The binder covers a largely helical surface of a DUF2789 domain-containing protein from Gammaproteobacteria, where exposed valines and a leucine form a nonpolar strip bordered by acidic side chains.

Target sequence: METSAHDLNALFAQLGLDNSDDAIEAFLKKQPRLSQVTLLHEASLWTPAQAAFLKEAVEDDADWVDAVNHLDTLMRK

Starting 80-residue minibinder: SEETDERLLLALRRAVKENGEEGLEEAVRELVKEFYPNESPEEIERIFRKFMRIMKYEILMAKLAEKKAKEKKKKKKKNQ

A model of the two together, with the target as the first chain:
């Protein structure tokens, strides 16, 4: 059972992106597969603010770790 | 090359799995030189810094995910 406070949908909202399930699916389909040797927050698709949030979400706030891992996995499949 | 980078990443993941994170810096230095033996010292340093960032991030993510998984198990036990 997952709570909704720090799930993938909440992560997208924090990134300033449309966080509906359909919008998330569309976003992921739009992106090329992320290289195994590119860090998620260093990918070129992010704005500077988005990259900073993703980096800090892992380094400073463990509550986001599952959502960030989920996004990381989806972007590399 | 991208293939060389991926092979280096796999070698580093194996080293961490077998030896833990102690000696990570030395493992990265040795393996970067092994996989990129003909690069200039400047390029070796760049590759070293790149893979240090990657490995530190992977180790941190693994530790945080494990911590959350243990917290989840505690909550399940408490609810039983």
């Amino acid at each position: 059972m997952e709570t909704s406070a720090h799930d993938l949908n909440a992560l997208f909202a924090q990134l300033g992106l449309d966080n509906s399930d359909d919008a998330i699916e569309a976003f992921l389909k739009k992106q090329p597969r992320l290289s195994q040797v590119t860090l998620l927050h260093e990918a070129s698709l992010w704005t500077p603010a988005q990259a900073a949030f993703l980096k800090e979400a892992v380094e400073d706030d463990a509550d986001w770790v599952d959502a960030v891992n989920h996004l990381d996995t989806l972007m590399r499949k | 090359s991208e293939e060389t980078d991926e092979r280096l990443l796999l070698a580093l993941r194996r080293a961490v799995k077998e030896n833990g994170e102690e000696g990570l810096e030395e493992a990265v230095r040795e393996l970067v030189k092994e996989f990129y033996p003909n690069e200039s010292p400047e390029e070796i340093e760049r590759i070293f810094r790149k893979f240090m960032r990657i490995m530190k991030y992977e180790i941190l993510m693994a530790k945080l995910a494990e911590k959350k998984a243990k917290e989840k198990k505690k909550k399940k036990k408490k609810n039983q």

The binder's first and third helices surround V37 in a target loop. The third continues across target L39, V58 and V65, forming salt bridges with target E42 and D66. Nothing here is measured: all structures and outcomes are computed predictions. Each candidate is built on the best design so far, and its substitutions carry forward only where stated.

## Candidate 1

Does A27->T/E34->R/K68->R bind more tightly than the starting design?

Result: No, predicted binding is far weaker. Binder A27 and E34 have no stable target contacts, while K68 pairs with target D66 and hydrogen-bonds to the D63 backbone. Arginine keeps the charge, but the variant cannot be placed reliably, leaving the cause unclear.

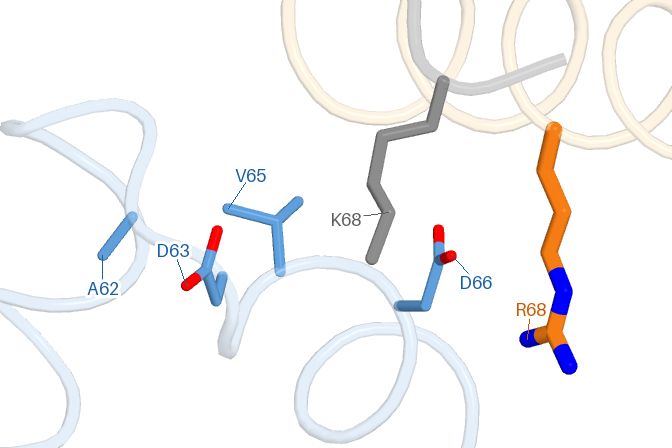
K68->R is shown near target D63, V65 and D66, with the old side chain gray, the new one orange and the target blue. The close-ups each come from a single predicted structure, whose polar contacts are dashed; the description keeps to bonds found in a majority of the models.

## Candidate 2

Does L64->K/A65->L disrupt association with the target?

Result: No, predicted association improves, and both substitutions carry forward. Binder K64 preserves leucine's contacts with target V58 and V65 while adding hydrogen bonds to the V58 and E59 backbone. Binder L65 rests against target V65, D66 and N69, a surface alanine only grazes. Either gain could explain the improvement.

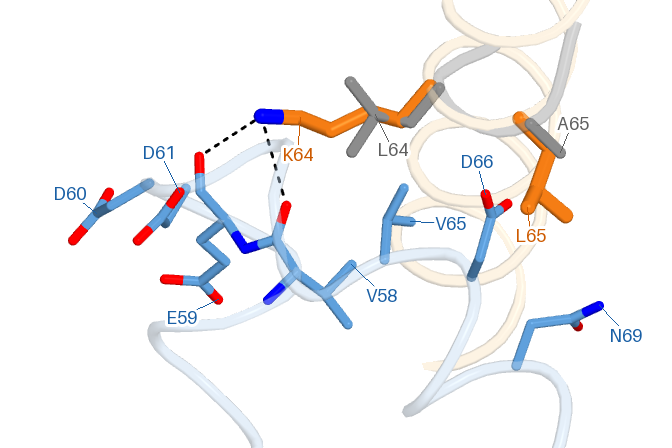
L64->K/A65->L is shown with target V58, E59, V65, D66 and N69.

## Candidate 3

How does E2->D/I54->V/K72->Q compare with the best design so far?

Result: It is predicted to underperform. Binder Q72 loses lysine's salt bridge to target D66. Binder V54 still meets target V37 and L39, though with one carbon fewer, and D2 gives up only a marginal contact. Lost charge pairing and looser packing are both plausible causes.

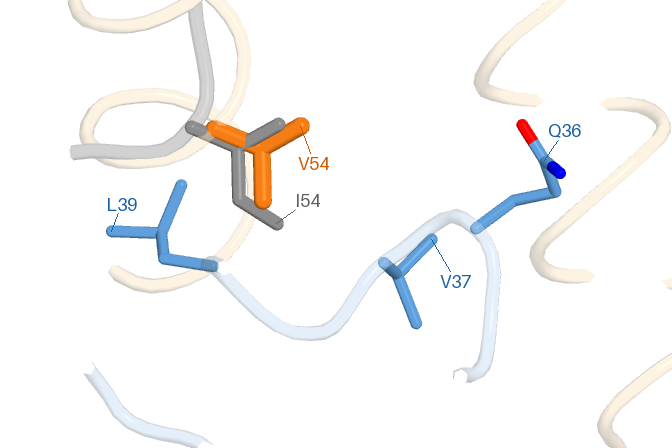
I54->V is shown with target Q36, V37 and L39.

## Candidate 4

Should R53->H/I54->T leave binding intact, or change it?

Result: Predicted binding changes greatly for the worse. Binder H53 trades a salt bridge with target E42 for a hydrogen bond. Binder T54 hydrogen-bonds to the target V37 backbone but loses isoleucine's packing against V37 and L39. The new bonds apparently cannot replace what is lost.

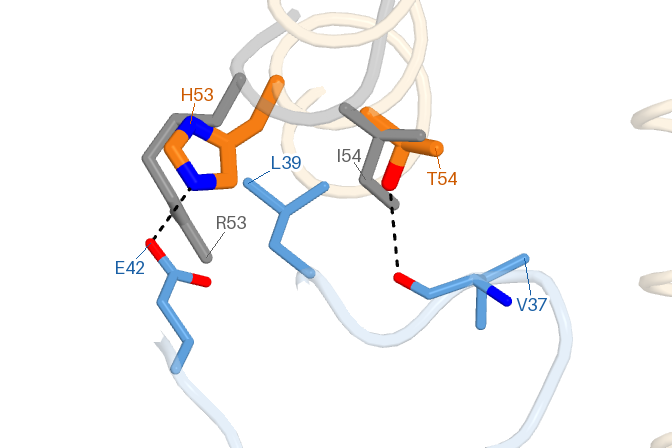
R53->H/I54->T is shown with target V37, L39 and E42.

## Candidate 5

Does D5->M/E6->N/K64->I improve binding?

Result: No, predicted binding is about the same. Binder M5 still meets target V37, and N6 remains peripheral. Binder I64 loses lysine's backbone hydrogen bonds but covers target V58, A62 and V65. That packing, or new hydrogen bonds from binder E2 and K50, may compensate.

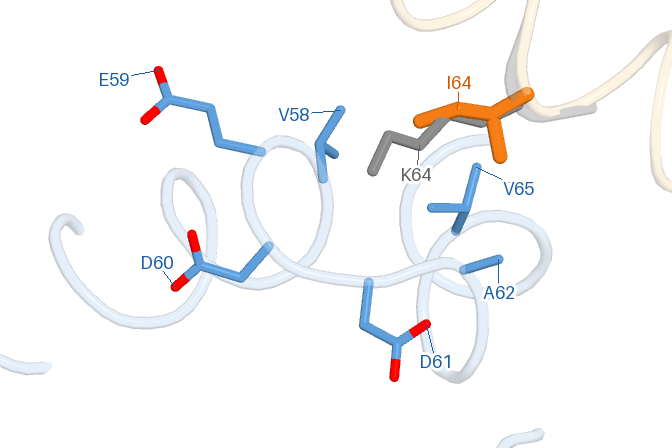
K64->I is shown with target V58, E59, A62 and V65.

## Candidate 6

Would L9->Q/Y57->E outcompete the best design so far?

Result: No, it is predicted to lose badly, with no dependable placement on the target. Binder L9 normally covers target Q36 and V37, and binder Y57 covers L39, H41 and V58. Polar replacements probably suit these patches poorly, particularly a glutamate near acidic neighbors.

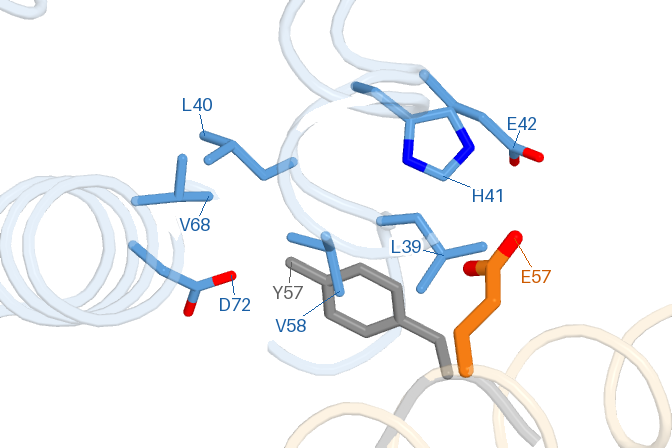
Y57->E is overlaid on the earlier pose beside target L39, H41 and V58.

## Candidate 7

Does Y57->I/K68->P bind more tightly?

Result: No, predicted binding is much weaker. Binder I57 still reaches target L39 and V58 but misses H41. Binder P68 loses the salt bridge to target D66 and a hydrogen bond to the A62 backbone. Proline, lacking a backbone NH, may also disturb the helix.

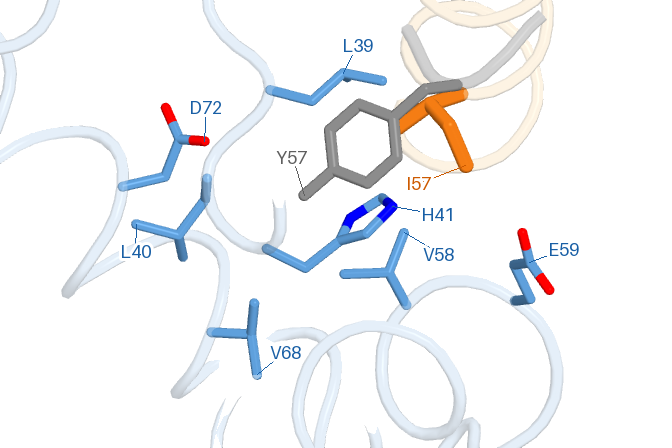
Y57->I is shown with target L39, H41 and V58.

## Candidate 8

Does K50->H/K72->R/K73->L disrupt association?

Result: No, predicted association strengthens, and all three substitutions carry forward. Binder H50 stays against target V37 and adds a hydrogen bond to its backbone, while binder E6 gains contact with Q36. Binder R72 preserves the salt bridge to target D66, and L73 makes no lasting contact. A better grip on the loop is plausible, though no substitution is tested alone.

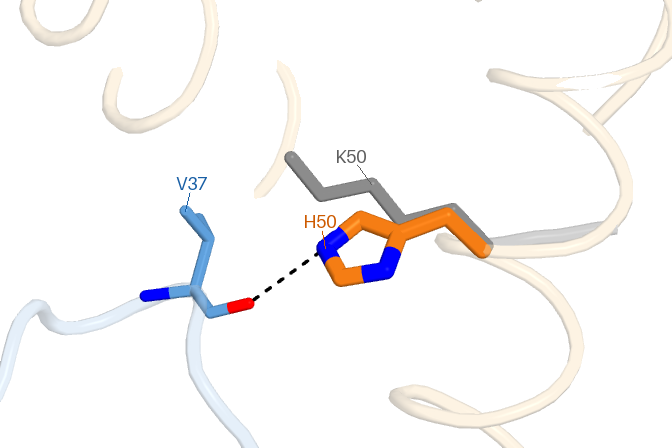
K50->H is shown with target V37.

## Candidate 9

How does D5->L/Y57->G compare with the best design so far?

Result: It is predicted to fall far short, and its placement is uncertain. Glycine removes the binder ring spanning target L39, H41 and V58, and may loosen the helix. Replacing binder D5, beside target V37, could also contribute.

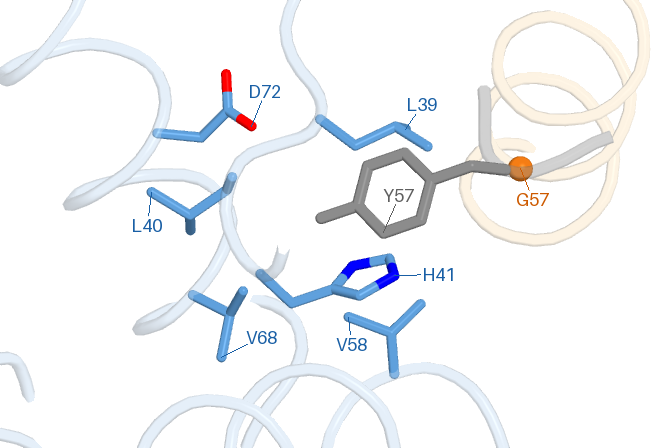
Y57->G is overlaid on the earlier pose beside target L39, H41 and V58.

## Candidate 10

Should L60->N/K64->H leave binding intact, or change it?

Result: Predicted binding changes for the worse. Binder L60 lies against target V58 and E59, whereas asparagine only brushes V58. Binder H64 hydrogen-bonds to the target backbone at V58 instead of E59 and still covers V65, so lost packing at position 60 seems the likelier cause.

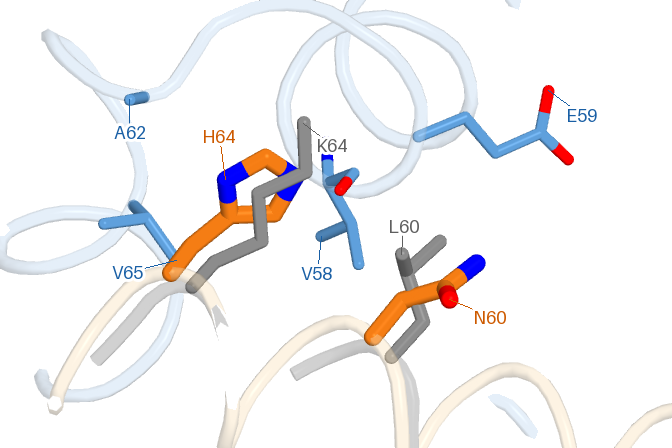
L60->N/K64->H is shown with target V58, E59, A62 and V65.

## Candidate 11

Does R13->Y/L60->I improve binding?

Result: No, a large regression is predicted. Binder R13 scarcely reaches target Q36, while binder L60 covers V58 and E59. Isoleucine branches nearer the backbone and may fit less well, but without a trustworthy complex the contacts cannot explain the loss.

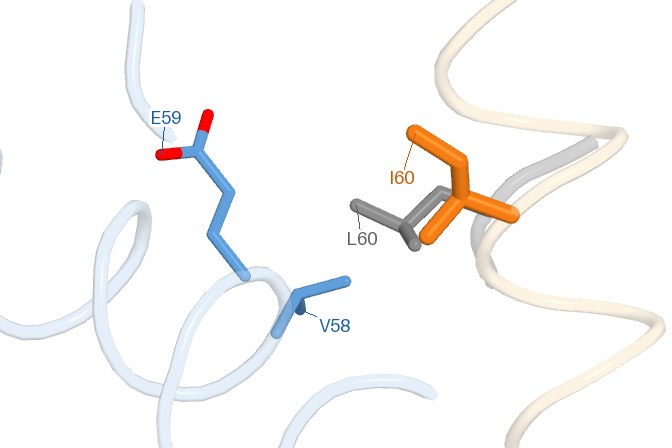
L60->I is overlaid on the earlier pose beside target V58 and E59.

## Candidate 12

Would D5->R/E6->D/R53->F outcompete the best design so far?

Result: No, it is expected to lose heavily, and no clear binding arrangement emerges. Binder F53 cannot reproduce arginine's salt bridge to target E42. The other substitutions alter the binder's contacts with target V37 and Q36, so they may share the blame.

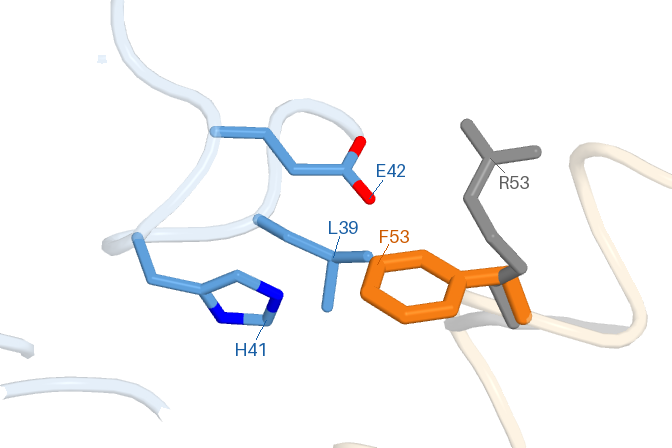
R53->F is overlaid on the earlier pose beside target L39, H41 and E42.

## Candidate 13

Does R53->M/I54->T/L65->A bind more tightly?

Result: No, predicted binding is far weaker, with no reliable placement. The binder gives up its charge opposite target E42, nonpolar bulk against V37 and L39, and the leucine covering V65, D66 and N69. These losses probably add up.

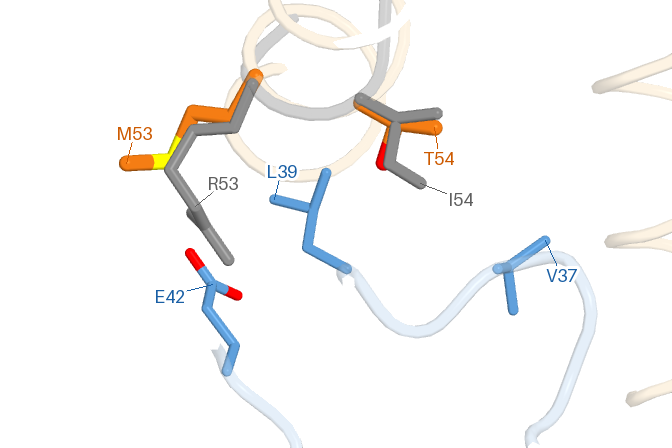
R53->M/I54->T is overlaid on the earlier pose beside target V37, L39 and E42.

## Candidate 14

Does D5->V/L65->Q/K68->Y disrupt association?

Result: Yes, severe disruption is predicted, leaving the new contacts uncertain. Binder Y68 lacks the charge that pairs with target D66, and Q65 replaces a leucine against target V65 with a polar group. Both may matter, while the effect of binder V5 near target V37 is unresolved.

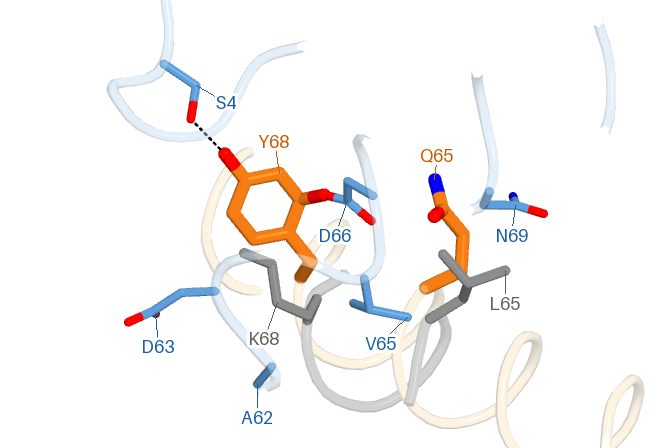
L65->Q/K68->Y is shown with target V65, D66 and N69.

## Candidate 15

How does E2->N/K64->W/K68->Y compare with the best design so far?

Result: It is predicted to do far worse. Binder N2 has no stable contact, while W64 and Y68 both hydrogen-bond to the target backbone. However, position 68 loses its salt bridge to target D66, and binder M61 and L65 lose contact with target V65 and D66, respectively. The bulky rings may displace their neighbors.

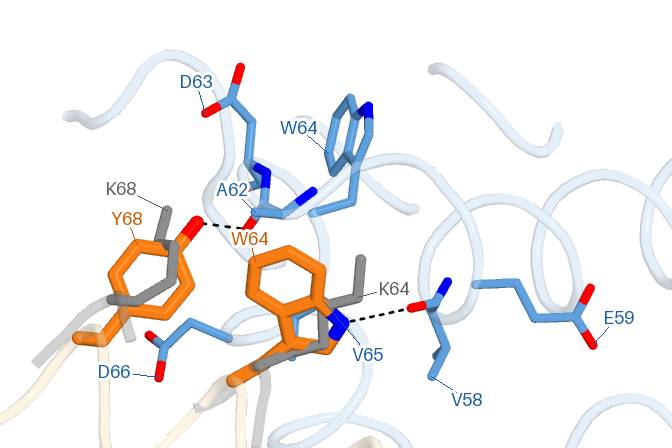
K64->W/K68->Y is shown with target V58, A62, D63, V65 and D66.

## Candidate 16

Should E6->N/R13->Y/K68->R leave binding intact, or change it?

Result: Predicted binding worsens sharply, and the complex is poorly defined. Binder E6 and R13 originally lie by target Q36, and binder K68 pairs with D66. Both R13->Y and K68->R appear in earlier large losses, making each suspect without isolating either.

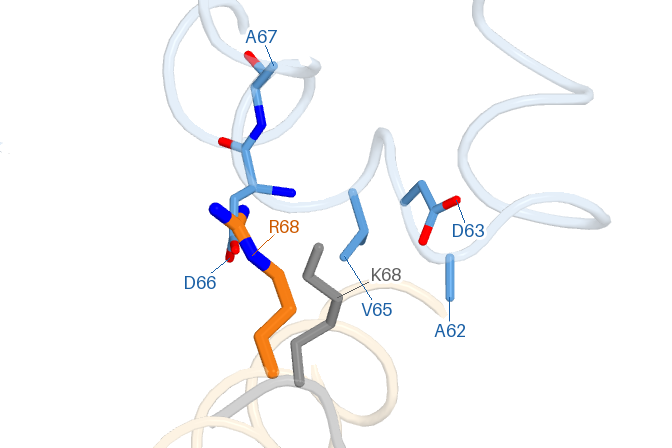
K68->R is overlaid on the earlier pose beside target V65 and D66.

## Candidate 17

Does E6->D/I54->Q/L60->R improve binding?

Result: No, a major regression is predicted, without a credible bound arrangement. Polar side chains replace the binder's nonpolar cover over target V37, L39 and V58, probably weakening the packing. The shorter binder D6 may also miss target Q36.

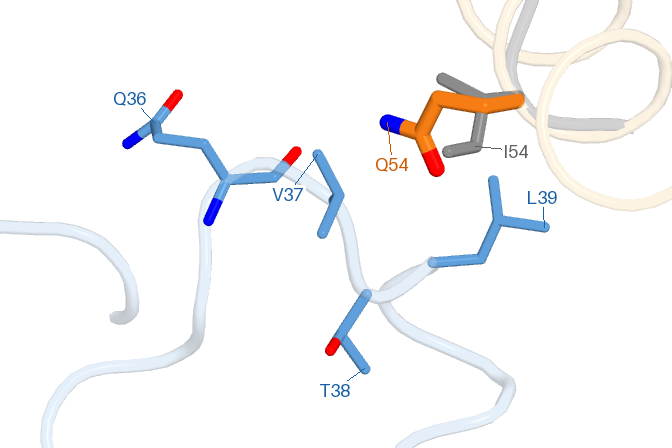
I54->Q is overlaid on the earlier pose beside target V37 and L39.

## Candidate 18

Would L9->T/R53->K/Y57->L outcompete the best design so far?

Result: No, it is predicted to lose by a wide margin and cannot be positioned with confidence. Binder T9 and L57 offer less surface to the target's V37 and H41 regions, and K53 has less reach toward target E42. Size and shape may matter even where charge or nonpolar character survives.

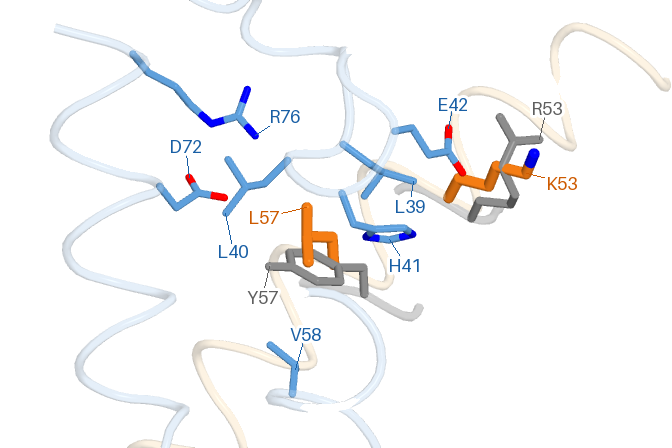
R53->K/Y57->L is overlaid on the earlier pose beside target L39, H41, E42 and V58.

## What the target favors

Candidate 8 is the overall best, carrying K50->H/L64->K/A65->L/K72->R/K73->L. Its interface is confidently modelled, and its predicted binding is far better than the starting design's.

Final sequence: SEETDERLLLALRRAVKENGEEGLEEAVRELVKEFYPNESPEEIERIFRHFMRIMKYEILMAKKLEKKAKERLKKKKKNQ

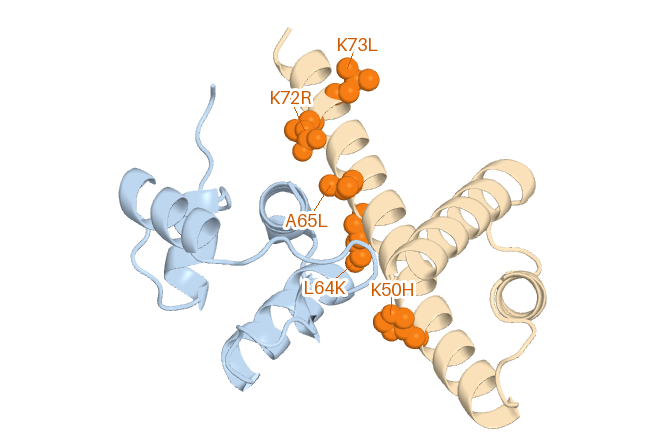
The final complex shows the target pale blue, the binder pale orange and the substituted side chains as orange spheres.

The predictions favor a nonpolar binder face: L9, F51 and I54 around target V37, Y57 across target L39, H41 and V58, and L60, M61 and L65 along the target's V58 and V65 patch. They favor positive charges at its borders, with binder R53 opposite target E42, and binder K68 and R72 opposite target D66. Binder H50 and K64 combine packing with hydrogen bonds to the target backbone, although one candidate with I64 does about as well.

Because the substitutions come in groups, individual preferences remain inferences. The predictions argue against shrinking binder I54 or Y57, making positions 9, 54, 60 or 65 polar, or removing the charges facing target E42 and D66. Even the conservative R53->K, L60->I and K68->R appear only in candidates predicted to bind far more weakly.